# Mutating a nanobody against a YjbQ family protein

The target, a YjbQ family protein from Eubacteriales: MFEVIKLQTQHNRAIDVTPKIKEIIAGAGVTDGILTVSIPHTDAGLVIHSFWDPKGWDDSMEEIRRAFPSKVDYEQRTNNAHEAAAHSKAAFVGNVMSLIIKDGELLFGNSQGILFCEFNGPKNDREVHVNIM

The starting binder, a 118-residue nanobody: QVKLEESGGGLVQAGGSLRLSCAASGSTSGLRVTGWFRQAPGKEREFVADINLYSDSTYYADSVKGRFTIYRDNYKNTVYLQMNSLKPEDTAVYYCNALDQKELKLYWGQGTQVTVSS

Predicted starting complex, target first:
Amino acid sequence: MFEVIKLQTQHNRAIDVTPKIKEIIAGAGVTDGILTVSIPHTDAGLVIHSFWDPKGWDDSMEEIRRAFPSKVDYEQRTNNAHEAAAHSKAAFVGNVMSLIIKDGELLFGNSQGILFCEFNGPKNDREVHVNIM
Amino acid sequence: QVKLEESGGGLVQAGGSLRLSCAASGSTSGLRVTGWFRQAPGKEREFVADINLYSDSTYYADSVKGRFTIYRDNYKNTVYLQMNSLKPEDTAVYYCNALDQKELKLYWGQGTQVTVSS
Repeated sequence: MFEVIKLQTQHNRAIDVTPKIKEIIAGAGVTDGILTVSIPHTDAGLVIHSFWDPKGWDDSMEEIRRAFPSKVDYEQRTNNAHEAAAHSKAAFVGNVMSLIIKDGELLFGNSQGILFCEFNGPKNDREVHVNIM
Repeated sequence: QVKLEESGGGLVQAGGSLRLSCAASGSTSGLRVTGWFRQAPGKEREFVADINLYSDSTYYADSVKGRFTIYRDNYKNTVYLQMNSLKPEDTAVYYCNALDQKELKLYWGQGTQVTVSS
């Protein structure tokens, strides 16, 4: 079963996609299985993060920004150093994950959730691809 | 649906200050992030600052850090951009936007002109 979540994103902000993924699981009627989530973007990433305090999402985005600052000396063809830094952030963070469905739910710890991390943006046409097997 | 209205633009001399307002109306309960962008003639729209409406976490473009402050008033559904020490290069149309986290949709205002003269 394959589904696409479409979303619009703000510059350098994380977006909680957990509720949409849970809706897809519920709609699929799967009791036990494997869920794959991937994004077809080179300047955004997917992470599992703590949802205990959403301020931690902003802290993590800031730490990633500090680790991969915009620099004019990137060698890639883009005319935008911010976009070049976003490619690096995305490559380190990753763009795919596999999750376990058990008893019709994501097999998560108490405070786990899934973030779409926008490293560039704003964008009108972001996608999250969800496959359940 | 959400409607955003910017105000507070105008003409100011270099070194001066302005405060922009972004007032949100309509179905605003899903809004989680409001930001400011600007576009000078012949240039692409660029990020200025934004604020997370849940945490008050802020982020600024390097070109405005230390001079501009973004903050909100929840009772008025309004986000402000305090712009101090204005320079001629700050001249642009300023747009606010807001991200609805529930609908995963981004709304834009119509813009307000800021002109900084030497």

Numbering is sequential along each chain, with no antibody scheme. All structures and effects on binding are computed, so treat them as plausible guesses rather than measurements.

The nanobody's CDR3 loop lies against a target strand: binder Leu104 and Leu106 hydrogen-bond to target Gln8 through their backbones. In the middle of the site, binder Val33, Phe37, Asn97 and Leu99 surround target Gln10, and binder Asp50 forms a salt bridge with target Arg13. CDR2 reaches a helical stretch running from target Pro54 to Arg65, while the framework covers target His11 and Pro122.

Each candidate is built from and compared with the reference, the best design so far.

## N52W/T58E/Y59S/L106E

With N52W/T58E/Y59S/L106E, predicted affinity is far lower. In the starting design, Asn52 hydrogen-bonds to target Asp58, Thr58 grazes target Arg13, Tyr59 rests against target Arg65, and Leu106 against target Gln8 and Pro122. The candidate cannot be placed reliably on the target, so its contacts are unknown, and this result alone singles out no mutation.

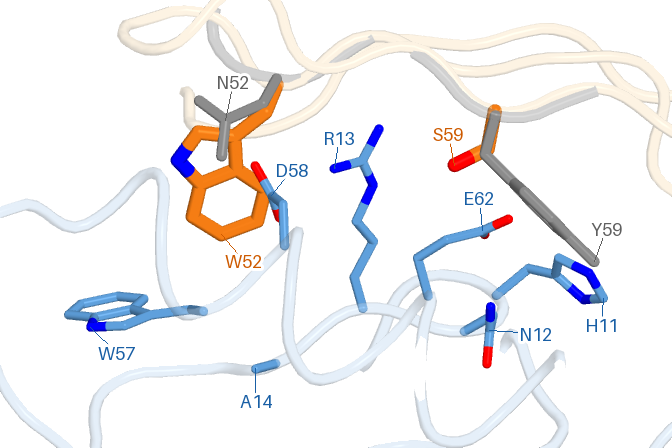
N52W and Y59S overlaid on the reference pose near target Arg13, Asp58 and Glu62, with old side chains gray, new ones orange and target residues blue. Throughout, dashed lines are the polar contacts of just the one model drawn; some don't hold up in repeat predictions, and the text doesn't count them.

## R32Y

R32Y, in CDR1, gives higher predicted affinity. The arginine has no consistent partner on the target, whereas the tyrosine lies against target Ala14 and hydrogen-bonds to its backbone. A rigid ring with a hydroxyl tip probably suits this spot better than a flexible, positive side chain close to target Arg13. This candidate becomes the reference.

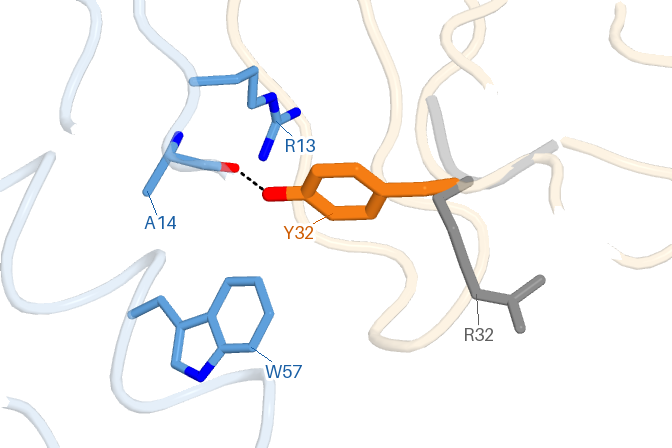
R32Y beside target Arg13, Ala14 and Trp57.

## I51D/L104Q

For I51D/L104Q, predicted affinity is much lower. Binder Ile51 hardly reaches the target, but Leu104 sits against target Leu7 and Lys20. No trustworthy binding arrangement emerges for the candidate. Glutamine may be too polar for that patch, or aspartate may unsettle the base of CDR2.

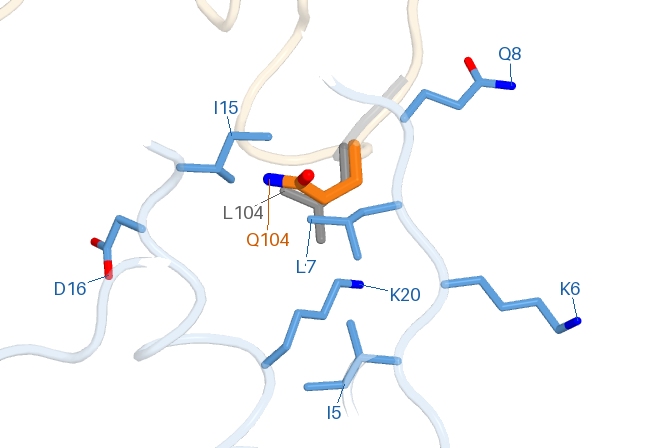
L104Q overlaid on the reference pose near target Leu7, Gln8 and Lys20.

## L106H

L106H alone makes predicted affinity far lower. The histidine keeps both the backbone hydrogen bond and the packing with target Gln8, and adds hydrogen bonds to target Asn124 and the backbone of target Thr9. However, it loses leucine's contact with target Pro122. New hydrogen bonds must pay for displacing water, and these apparently do not make up for the lost nonpolar contact.

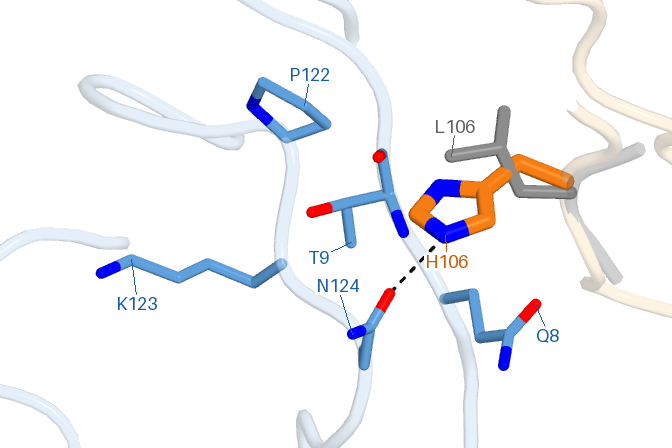
L106H among target Gln8, Thr9, Pro122 and Asn124.

## S57D/T58V/N97L/L106F

The candidate S57D/T58V/N97L/L106F has much lower predicted affinity, and its position on the target is uncertain. The old contacts suggest possible causes. Binder Ser57 hydrogen-bonds to target Asp58, which an aspartate could repel. Binder Asn97 hydrogen-bonds to target Gln10, which a leucine side chain cannot do. Phenylalanine might also crowd the space that binder Leu106 fills.

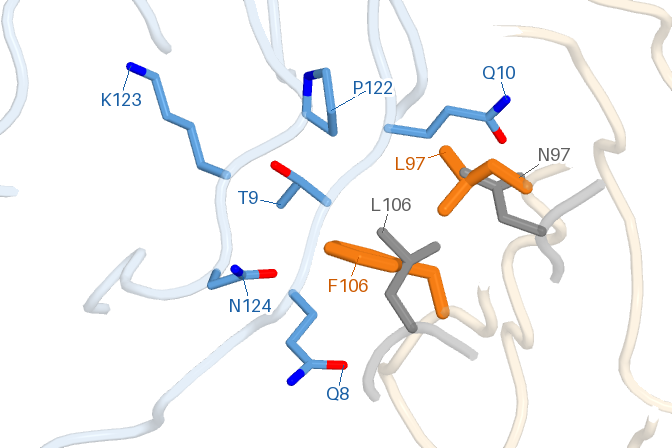
L106F and N97L near target Gln8, Gln10 and Pro122.

## V33I/S55T

With V33I/S55T, predicted affinity is higher. Each mutation adds a single carbon. Binder Ile33 touches target Gln10 and Arg13, as valine does. Binder Thr55 keeps serine's contact with target Lys55 and its hydrogen bond to target Asp58, and also reaches target Pro54. A snugger fit plausibly outweighs a lost contact between binder Tyr59 and target His11, though neither mutation can be credited separately. Both carry forward.

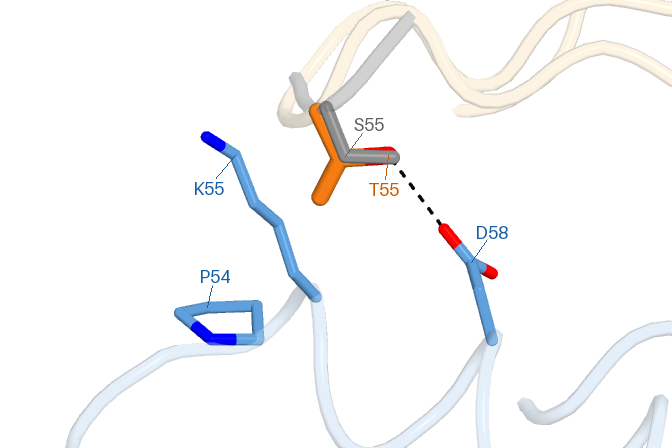
S55T beside target Pro54, Lys55 and Asp58.

## T34I/S57R/T58I/Y59F

T34I/S57R/T58I/Y59F takes predicted affinity higher again. Binder Arg57 keeps the backbone hydrogen bond to target Arg13, still lies against target Asp58, and gains a salt bridge with target Asp59. Binder residues 55 and 57 both lose their hydrogen bonds to target Asp58. Binder Phe59 gives up tyrosine's hydrogen bond and close contact with target Arg65, while Ile34 and Ile58 have little or no contact with the target.

Positive charge against an acidic helix is a reasonable explanation, but the arginine is not tested alone. All four mutations enter the reference.

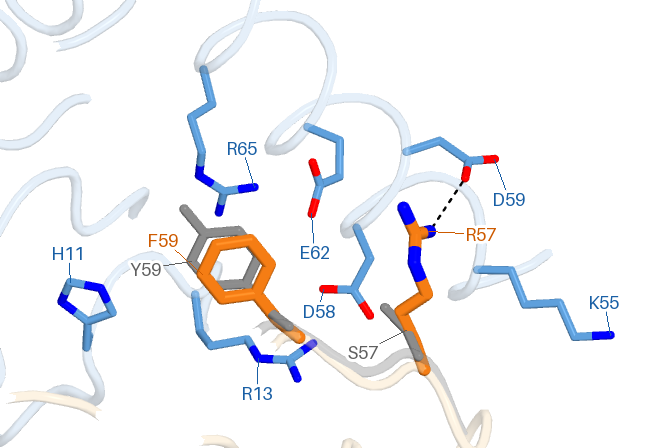
S57R and Y59F near target Arg13, Asp58, Asp59 and Arg65.

## L106S

L106S leaves predicted affinity far lower. Serine preserves the backbone hydrogen bond to target Gln8 but no longer packs against that residue or target Pro122. Histidine also loses the proline contact, so the two results together suggest that nonpolar cover here matters.

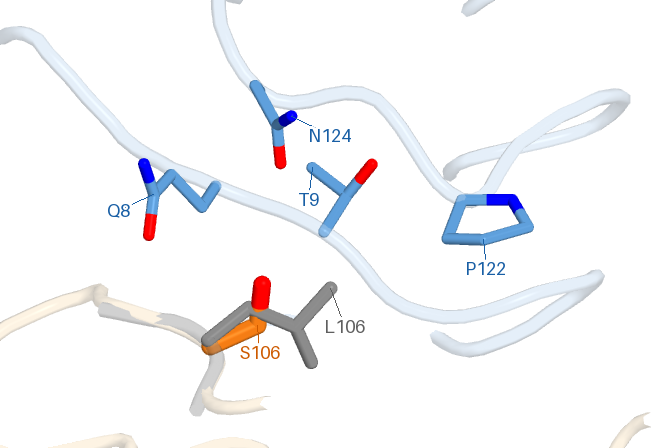
L106S near target Gln8 and Pro122.

## I33N/L104R

Pairing I33N with L104R gives much lower predicted affinity and no dependable model of the complex. In the reference, Ile33 rests on target Gln10 and Arg13, and Leu104 on target Leu7 and Lys20. Both mutations make a nonpolar contact residue polar, and the arginine may also be repelled by that lysine.

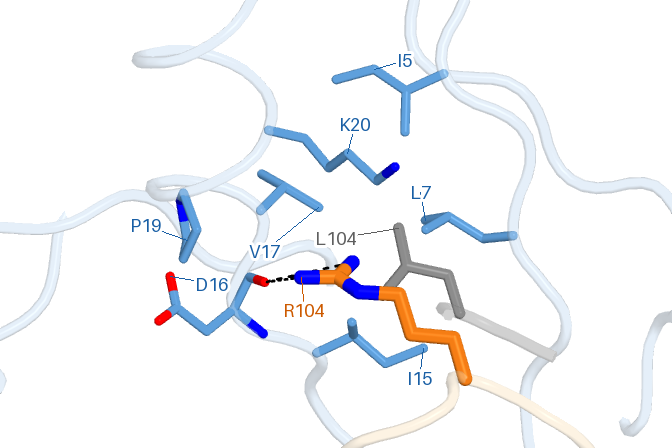
L104R near target Leu7, Ile15 and Lys20.

## Y32F/I33R/K102Y/K105R

For Y32F/I33R/K102Y/K105R, predicted affinity is far lower, and the binding geometry is unresolved. Phenylalanine lacks the hydroxyl that presumably links binder Tyr32 to the backbone of target Ala14, and binder Arg33 would bring positive charge beside target Arg13. The replaced lysines only brush the target, making them less obvious suspects.

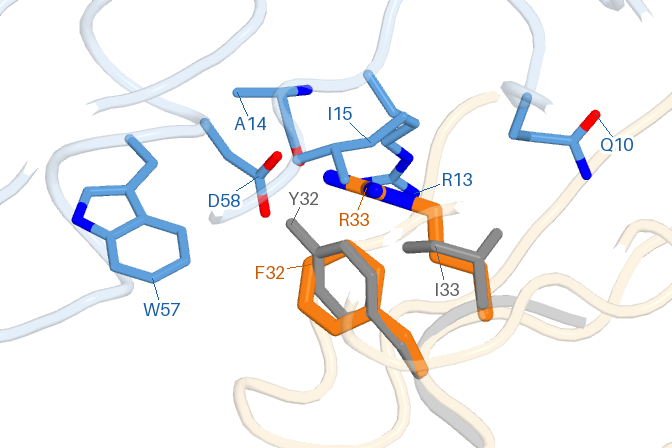
I33R and Y32F overlaid on the reference pose near target Gln10, Arg13 and Ala14.

## R57L/L104F

R57L/L104F yields lower predicted affinity. Binder Phe104 keeps leucine's contacts and spreads onto target Ile5, Ile15 and Val17. Binder Leu57 gains contact with target Lys55 but cannot form the salt bridge with target Asp59. Elsewhere, binder Gln101 lets go of target Asp16, and binder Leu106 stops packing against target Gln8. The lost charge pair, a CDR3 displaced by the larger ring, or both could be responsible.

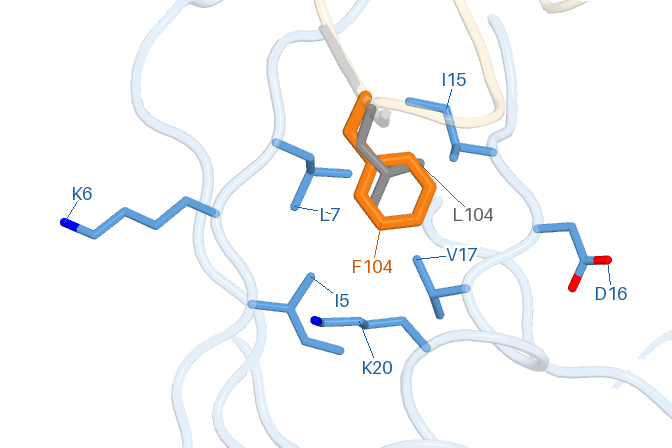
L104F among target Ile5, Leu7, Ile15, Val17 and Lys20.

## N97D/L106F

With N97D/L106F, predicted affinity is much lower, and the nanobody has no reliable placement. Aspartate matches the size of binder Asn97 but adds charge and cannot donate a hydrogen bond, which may spoil the pairing with target Gln10. Phenylalanine may instead fit poorly against target Gln8 and Pro122. Both candidates containing L106F also mutate binder position 97, so these explanations remain entangled.

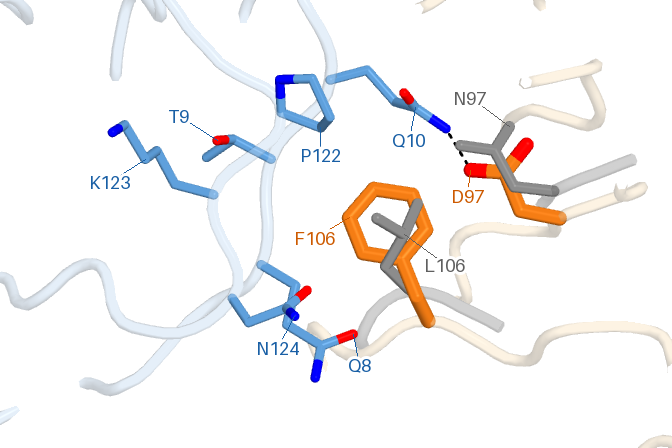
L106F and N97D near target Gln8, Gln10 and Pro122.

## D50E/I51W

D50E/I51W results in far lower predicted affinity. Binder Glu50 retains the salt bridge with target Arg13 and now packs against it, while Trp51 makes no lasting target contact. Binder Thr55 and Phe59 gain contacts with target Asp58 and Glu62, respectively. However, binder Arg57 loses its backbone hydrogen bond to target Arg13, and binder Gln101 its packing with target Asp16. These mixed changes do not explain so large a drop, though the added bulk may distort CDR2.

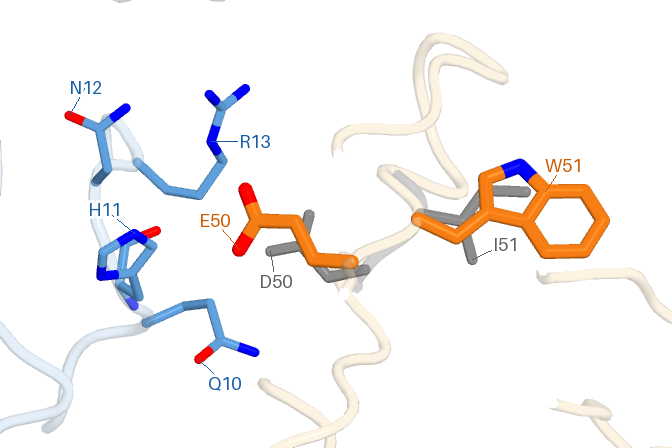
D50E and I51W near target His11 and Arg13.

## R57H/L104F/K105Q/L106M

For R57H/L104F/K105Q/L106M, predicted affinity comes out much lower. Binder His57 trades the salt bridge with target Asp59 for hydrogen bonds to target Arg13 and Glu62. In CDR3, Phe104 again covers a wider nonpolar patch, Gln105 hydrogen-bonds to target Gln8, and Met106 extends to target Thr9 and Gln10 while still touching target Pro122.

Meanwhile, binder Ile33, Phe37 and Gln101 lose their packing with target Gln10, His11 and Asp16, respectively. The new contacts may come at the expense of more valuable ones.

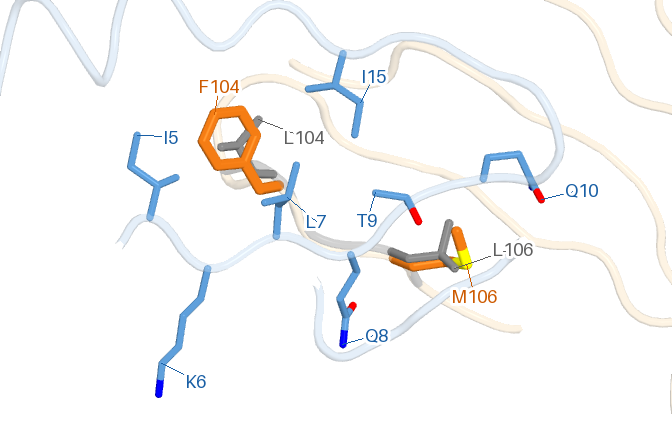
L104F and L106M near target Ile5, Leu7, Gln8 and Gln10.

## Y32L/I33A/T55P/R57K

Y32L/I33A/T55P/R57K sends predicted affinity far lower, leaving no credible complex to inspect. Leucine cannot reproduce tyrosine's hydrogen bond to target Ala14, and alanine offers less surface to target Gln10 and Arg13. Proline may reshape the CDR2 turn, while lysine keeps arginine's charge but changes its geometry. Any of these could contribute.

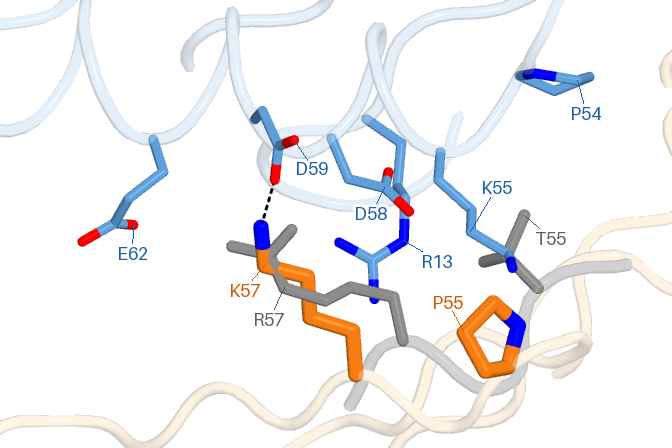
R57K and T55P near target Pro54, Lys55, Asp58 and Asp59.

## N52W

With N52W on its own, predicted affinity is far lower. The reference's Asn52 hydrogen-bonds to target Asp58, whereas the candidate cannot be positioned with confidence. Tryptophan is probably too bulky for this polar spot. This mutation could by itself account for the first candidate's result, although that does not clear its companions there.

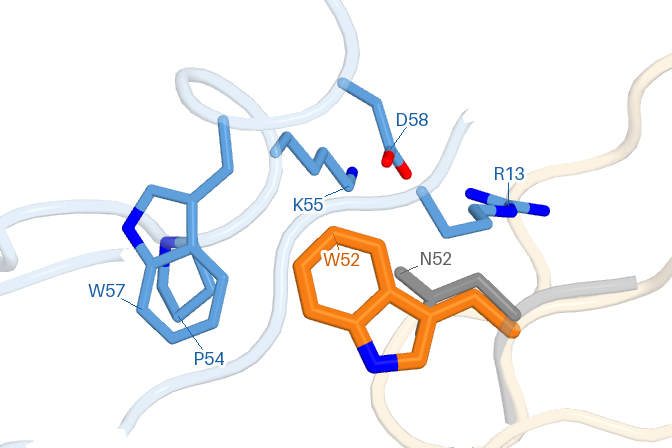
N52W near target Arg13, Trp57 and Asp58.

## R32Y/V33I/T34I/S55T/S57R/T58I/Y59F

The best design combines R32Y, V33I/S55T and T34I/S57R/T58I/Y59F. Its predicted affinity is far higher than the starting nanobody's, and its interface is modelled with confidence.

Its sequence: QVKLEESGGGLVQAGGSLRLSCAASGSTSGLYIIGWFRQAPGKEREFVADINLYTDRIFYADSVKGRFTIYRDNYKNTVYLQMNSLKPEDTAVYYCNALDQKELKLYWGQGTQVTVSS

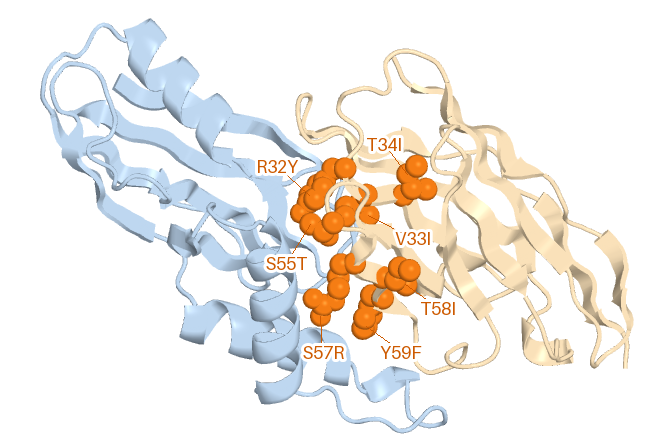
The whole final complex, with the target pale blue, the binder pale orange and side chains that differ from the start as orange spheres.

## What this target wants from a binder

Along the target strand, the predictions favor leucine at binder positions 104 and 106, combining backbone hydrogen bonds to target Gln8 with nonpolar cover for target Leu7 and Pro122. The evidence is strongest at 106, since 104 is never mutated alone. Binder Phe37, Phe47, Leu99, Gln101 and Trp108 also support the modelled interface, but are untested.

In the middle, the favored binder has a tyrosine at 32 to reach target Ala14 and a branched nonpolar residue at 33. It keeps compact polar residues, Asp50, Asn52 and Asn97, facing target Arg13, Asp58 and Gln10, respectively. Against the helix it carries Thr55 and a positive Arg57, each supported only as part of a group of mutations.

The predictions argue against polar replacements for binder Leu106 and tryptophan at 52, and less directly against polar residues at 33 and 104 or drastic changes at 51. They favor extending the fit through CDR1 and CDR2 while preserving the central contacts, as extra contacts alone do not ensure higher predicted affinity.